User: The target is cytidine deaminase from Cucujiformia, or possibly one domain of it.

Target sequence: MSSSDPTSANVVKFASLDSETQALLRQATASRLFAYCPYSKFQVGAAVATTTGAIFGGCNIENSAYTVGICAERTALAKAISEGFQSFKAVAVIGNQENVYTTPCGACRQFMSEYGNMKIFISKSDLEHVFVTDLGQLLPHQFQSPTINQ

Starting minibinder sequence: QNFSPLYLARLLEKLFESIEGGKEDNRGIIMVLEDAIEASRQALAEAESETEAVQRLRRNLAEAERVAAALQ

This is the structural model for those sequences.
């Protein structure tokens, strides 16, 4: 088994995380069970925490035209945004790859970046170990609007 | 944490499928099952209370209609 640890090397035990983060990860775990993934058979769950503490879960939703699919992270964020929330502090992602953490895809990283930085917690469904990072580490030199970069 | 009874029923069914097949009975799945059980107890208790309130309202409405008719 090789470690696919990103440059952060910040993997902690689930039990060491605060109760709010544990709840976020549990919601992502539950949401993963609803995945619609007949093509890959790979279930992903996600959950987003608003800055006010509300939690929204999501799962990946595949399509035979694969570019039409929606990842778990975007599903969770879309639910929260559709409920009127626009400020987020954390996202949890749950996927069961054998030797790697299931990090957000590039499209999801860009989507999340519209809302600023946020903590990102990545684990398997067993909730034993959690890779702790943030969007700034996962999307370095992100695209920024010309009105912001000056 | 505002889970609807329908969501909780579907979640429990997904959990049974995962656990019964022997594929996922790890600690995280067990935690989610325990959360779903507690949420379901709360949802059922609230539904029972609302059912009693609706029955009381139905009775009171019937009486109010009688009173209104008598005042004609």

Expert: All the structures and effects discussed here are computational predictions, with no experiment to confirm them.

User: Step one is G28N. The binder's Gly28, in helix 2, makes a backbone-to-backbone hydrogen bond with the target's Asp126. Is the mutation likely to strengthen binding?

Expert: No, it probably weakens it greatly, so the starting design remains the parent. The variant has no reliable placement on the target. Glycine lets backbones approach closely, and an asparagine side chain may not fit there.

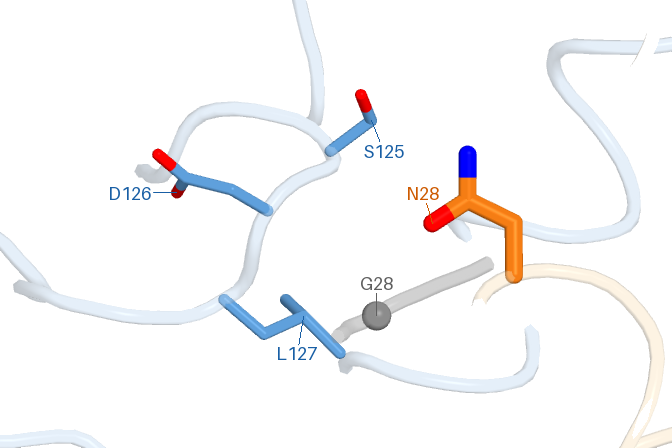
G28N laid onto the parent's pose near the target's Ser125, Asp126 and Leu127, with the old residue gray, the new one orange and the target blue. Throughout, dashed lines are the polar contacts of just the one model drawn; some don't hold up in repeat predictions, and the text doesn't count them.

User: In binder helix 1, Leu15 rests against the target's Leu33, while Ser18 has no lasting contact. How does L15F with S18G change affinity?

Expert: It probably lowers it sharply, and the predicted arrangement becomes uncertain. Phenylalanine may crowd Leu33, and glycine may loosen the helix, but their effects can't be separated.

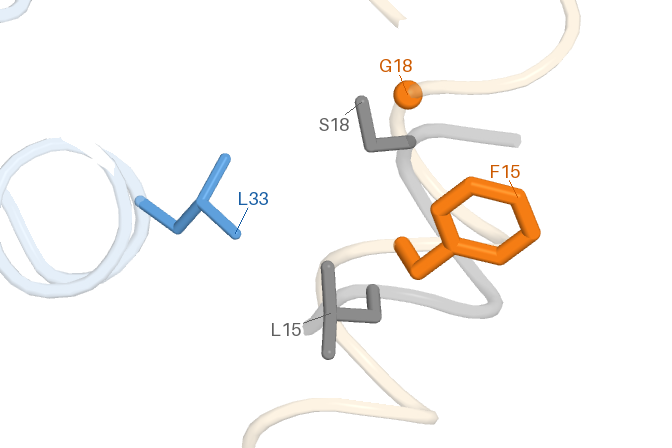
L15F and S18G beside the target's Leu33.

User: Next come E24N and R27V. The binder's loop residue Glu24 forms a salt bridge with the target's Arg32 and hydrogen bonds with Asn96 and Ser125. Binder Arg27, in helix 2, bonds to the target's Leu127 backbone and pairs with Glu128. How should this variant rank against the parent?

Expert: Below it in predicted binding. Asn24 holds no stable contact, Val27 only grazes Asp126, and the binder's Asn26 loses its hydrogen bond to Ser125. Thinning this polar network is the likely cost, though either mutation could be responsible.

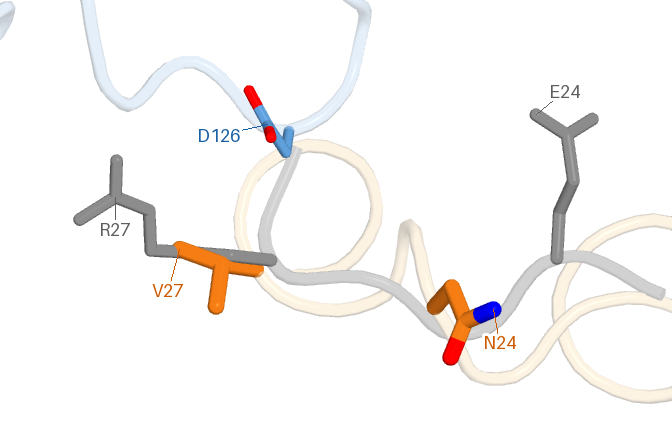
E24N and R27V near the target's Asp126, with the parent laid onto the new pose.

User: Take R27K alone, at the same binder arginine that engages the target's Leu127 and Glu128. Would you classify it as affinity-enhancing, affinity-reducing or neutral?

Expert: Neutral, by prediction, so the parent stays. Lysine keeps both the backbone hydrogen bond and the salt bridge, presumably because it is also long and positively charged.

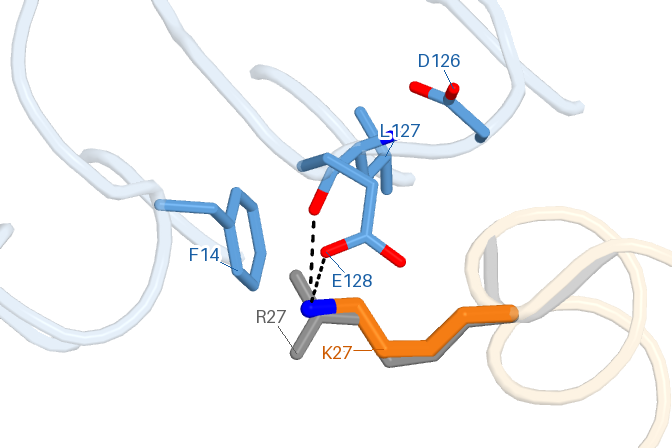
R27K with the target's Phe14, Asp126, Leu127 and Glu128.

User: Now Y7Q, R27N and V32E together replace that arginine and two other binder residues. Tyr7, in helix 1, hydrogen bonds to the target's Gln27 and lies against Phe34. Val32, in helix 2, sits on the target's Arg26, Thr29 and Ala30. Which way does binding move?

Expert: Steeply downward in the prediction, with no trustworthy pose. Removing an aromatic ring and pushing a carboxylate into a snug, partly nonpolar site could both hurt, but no single mutation can be blamed.

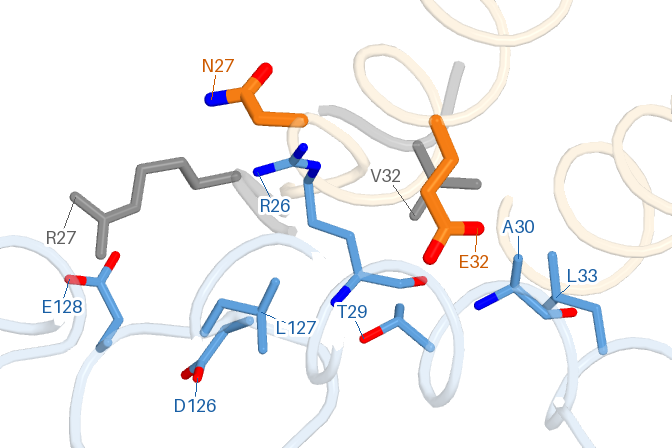
R27N and V32E laid onto the parent's pose, near target residues including Arg26, Thr29, Ala30 and Glu128.

User: The binder's Leu11, in helix 1, nestles against the target's Ala30 and Phe34. Is L11E likely to strengthen binding?

Expert: No, it probably weakens it severely, and the binder finds no dependable position. Those target side chains are nonpolar, so glutamate would likely shed water without gaining a partner for its charge.

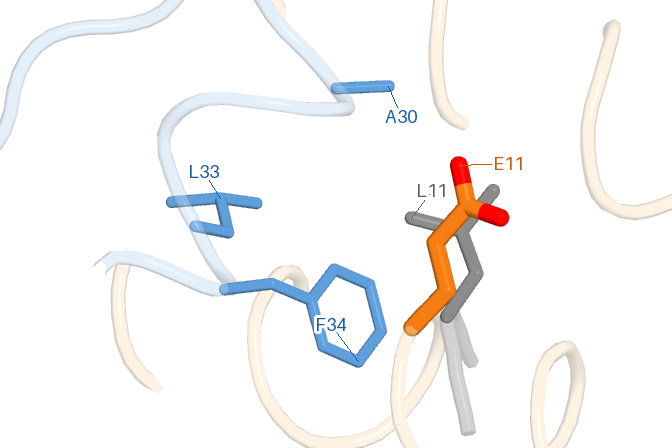
L11E facing the target's Ala30, Leu33 and Phe34.

User: In binder helix 1, Arg10 leans on the target's Phe34, and Ser18 has no regular partner. How do R10Q and S18D change affinity?

Expert: They probably lower it. Gln10 still meets Phe34, and Asp18 now reaches the target's Leu33. Glutamine may cover the ring less well, or aspartate may suit its nonpolar neighbor poorly, but the contacts don't settle it.

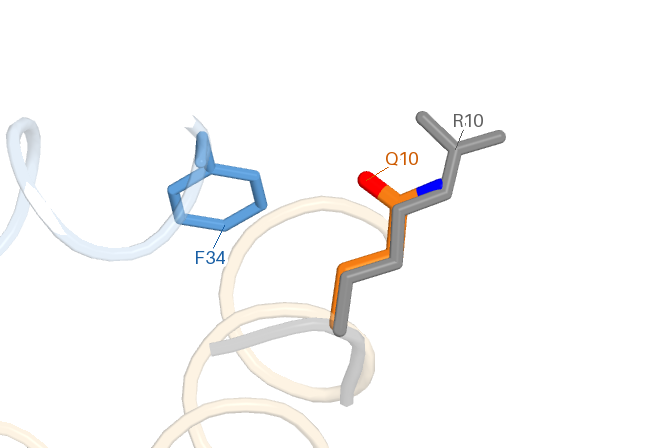
R10Q beside the target's Phe34.

User: S49E changes a binder loop residue that makes no consistent contact with the target. Where should it rank?

Expert: Far above the parent in predicted binding, and it becomes the new parent. Glu49 makes no consistent contact either, so the interface doesn't explain the gain. An effect on the binder's own fold is possible, but that is a guess.

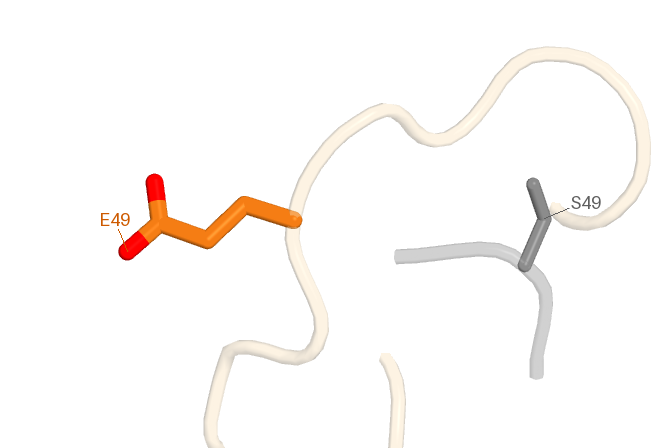
S49E with the parent laid onto the new pose and no target residue close enough to draw.

User: Next are Q1A, K14N and G28K. In this parent, the binder's N-terminal Gln1 hydrogen bonds to the target's Ile55 backbone. Binder Lys14, in helix 1, lies across the target's Leu33 and Phe34, and Gly28 bonds to Asp126. How would you classify the variant?

Expert: As strongly affinity-reducing in the prediction, with no convincing pose. Since asparagine alone fails at position 28, lysine there is a natural suspect, although the other mutations may contribute.

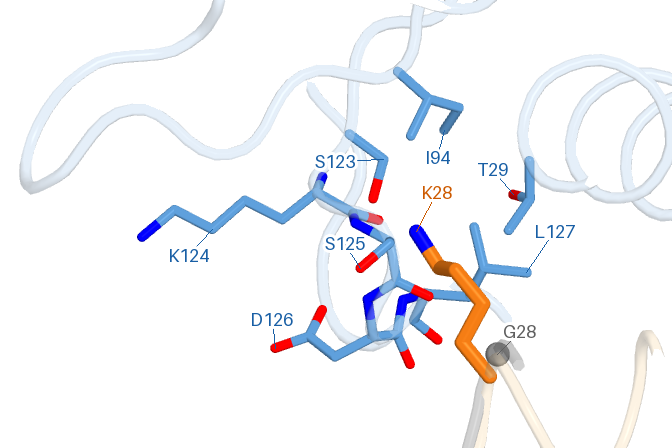
G28K laid onto the parent's pose, near target residues including Thr29, Ser125, Asp126 and Leu127.

User: Q1Y, L11R and K14E alter the binder's contact with the target's Ile55 and its cover over Ala30, Leu33 and Phe34. What is the direction of any change?

Expert: Downward: predicted binding deteriorates badly, and the placement is unresolved. Arginine, like glutamate earlier, brings charge to the nonpolar site at position 11. That is a plausible cause, though it isn't isolated here.

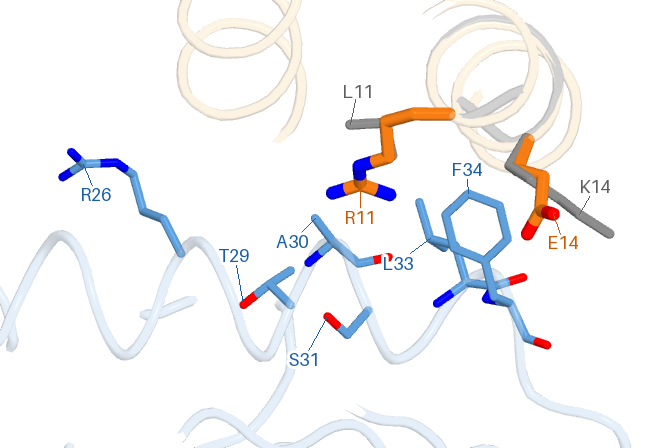
L11R and K14E laid onto the parent's pose, near target residues including Ala30, Leu33 and Phe34.

User: In binder helix 2, Gly28 bonds to the target's Asp126, while Asp35 lies against the target's Arg26 and forms a salt bridge with it. Are G28D and D35E likely to strengthen binding?

Expert: No, they probably weaken it greatly, leaving no credible pose. D35E preserves the charge, so suspicion falls more on Asp28, which adds bulk and a negative charge near Asp126. The effect of D35E alone remains unknown.

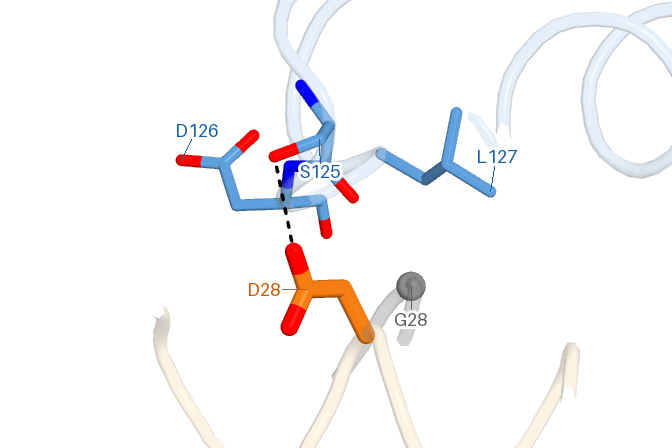
G28D beside the target's Ser125, Asp126 and Leu127.

User: The binder's Gln1 bonds to the target's Ile55 backbone, and in this parent Ser18 just brushes Leu33. How do Q1R and S18N change affinity?

Expert: They probably raise it, and both carry forward into a new parent. Arg1 lies against the target's Phe56 and forms a salt bridge with Glu83, while Asn18 still only skims Leu33. Arginine's reach and charge could explain the gain, but Asn18 may share in it.

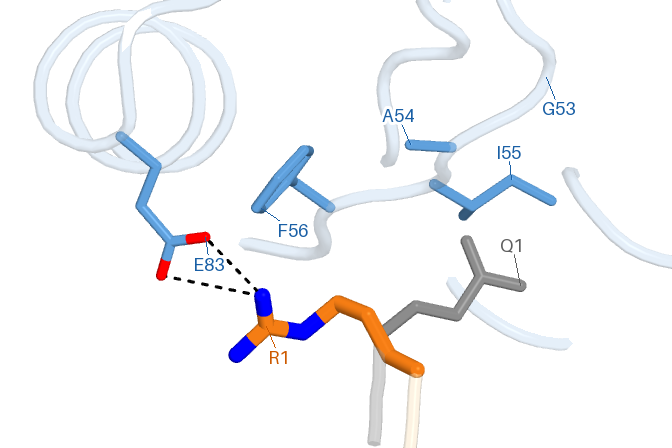
Q1R near target residues including Ile55, Phe56 and Glu83.

User: Now L11I and M31W. Binder Leu11 touches the target's Ala30 and Phe34, and Met31, in helix 2, rests on the target's Phe14 and Arg26. How does this variant rank?

Expert: Below the parent, as predicted. Both residues keep their partners, with Ile11 adding the target's Leu33 and Trp31 adding Leu127, yet binder Asn26 loses its hydrogen bond to Ser125. The branched isoleucine or bulky tryptophan may nudge the binder out of register, so touching more need not mean fitting better.

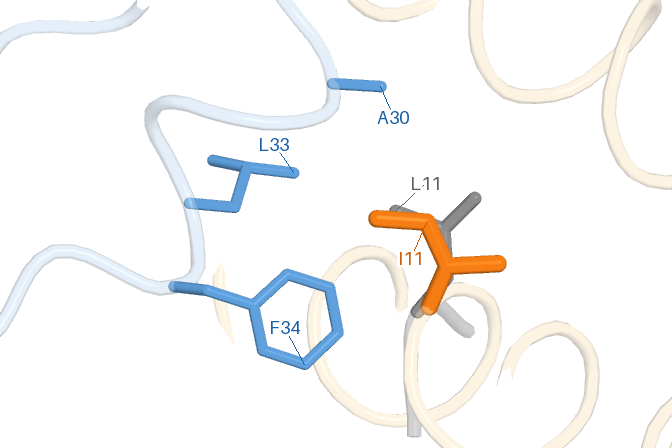
L11I against the target's Ala30, Leu33 and Phe34.

User: Consider R1Q, R27S and E63R. Binder Arg1 engages the target's Phe56 and Glu83. Arg27 bonds to the Leu127 backbone and both touches and pairs with Glu128. Glu63, in binder helix 3, has no persistent target contact. Enhancing, reducing or neutral?

Expert: Predicted to be affinity-enhancing, so this becomes the parent. Gln1 only grazes the target's Ala54, Ser27 hydrogen bonds to the Asp126 backbone, and Arg63 has no lasting contact. The salt bridges to Glu83 and Glu128 therefore seem dispensable. Serine's short-range bond may suit this loop, but the credit can't be assigned.

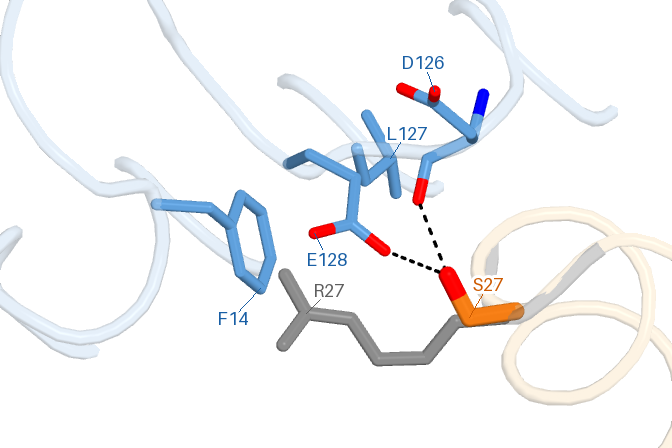
R27S with the target's Phe14, Asp126, Leu127 and Glu128.

User: Next are K14Q, V32A and D35P. Binder Lys14 covers the target's Leu33 and Phe34, Val32 sits on Arg26, Thr29 and Ala30, and Asp35 pairs with Arg26. Which way does binding go?

Expert: Far downward in the prediction, and the binder adopts a different pose. Gln14 bonds to the Phe34 backbone, Ala32 moves onto Leu33 and Phe34, and Pro35 has no stable contact. Proline removes the salt bridge and may distort helix 2, while alanine fills less space, so several causes are plausible.

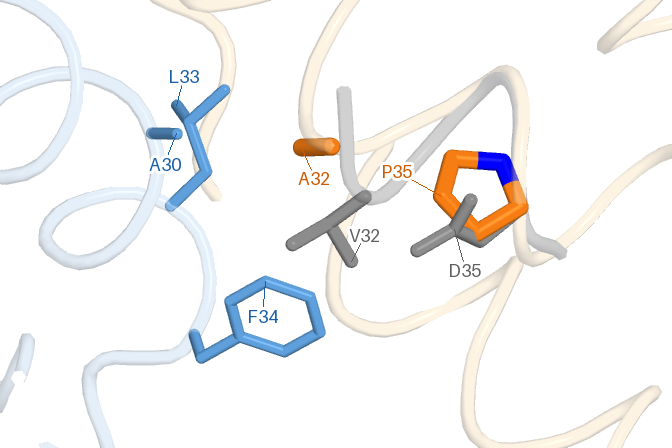
V32A and D35P near the target's Ala30, Leu33 and Phe34, with the parent laid onto the new pose.

User: Binder Tyr7 hydrogen bonds to the target's Gln27 and lies against Phe34. Is Y7A likely to strengthen binding?

Expert: No, it probably weakens it, and the parent stays. Ala7 keeps neither contact. Tyrosine likely helps by offering a ring to Phe34 and a polar group to Gln27.

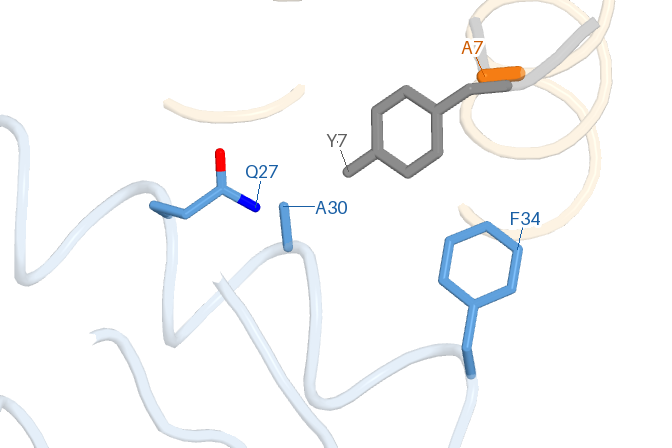
Y7A near the target's Gln27, Ala30 and Phe34.

User: Which design is best overall?

Expert: The one from step fourteen, which carries S18N, R27S, S49E and E63R, with position 1 back to glutamine. Its modelled interface is confident, and its predicted binding is far better than the starting design's.

Final sequence: QNFSPLYLARLLEKLFENIEGGKEDNSGIIMVLEDAIEASRQALAEAEEETEAVQRLRRNLARAERVAAALQ

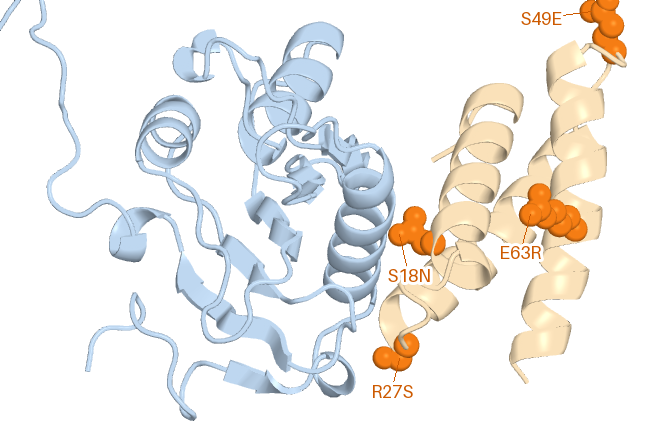
The whole final complex, with the target pale blue, the binder pale orange and side chains that differ from the start as orange spheres.

User: What does this target want from a binder?

Expert: The predictions favor covering the target's Ala30, Leu33 and Phe34 with binder helix 1: aromatic Tyr7, nonpolar Leu11 and Leu15, and the long side chains of Arg10 and Lys14. In helix 2, they favor flexible Met31 against the target's Phe14 and Arg26, compact Val32 against Thr29 and Ala30, and acidic Asp35 paired with Arg26.

At the target's loop around Asp126, they favor glycine at binder position 28 and a hydrogen-bond donor at 27, where arginine, lysine and serine all appear workable. Nearby, binder Glu24 supplies an acid for the target's Arg32, and Asn26 bonds to Ser125. Glu49 is worth keeping, although its predicted benefit is unexplained.

The clearest things to avoid are a side chain at 28, charge at 11 and loss of the tyrosine at 7. Charge at 32, proline at 35 and bulky rings at 15 or 31 also look risky, but that evidence comes only from combined mutations.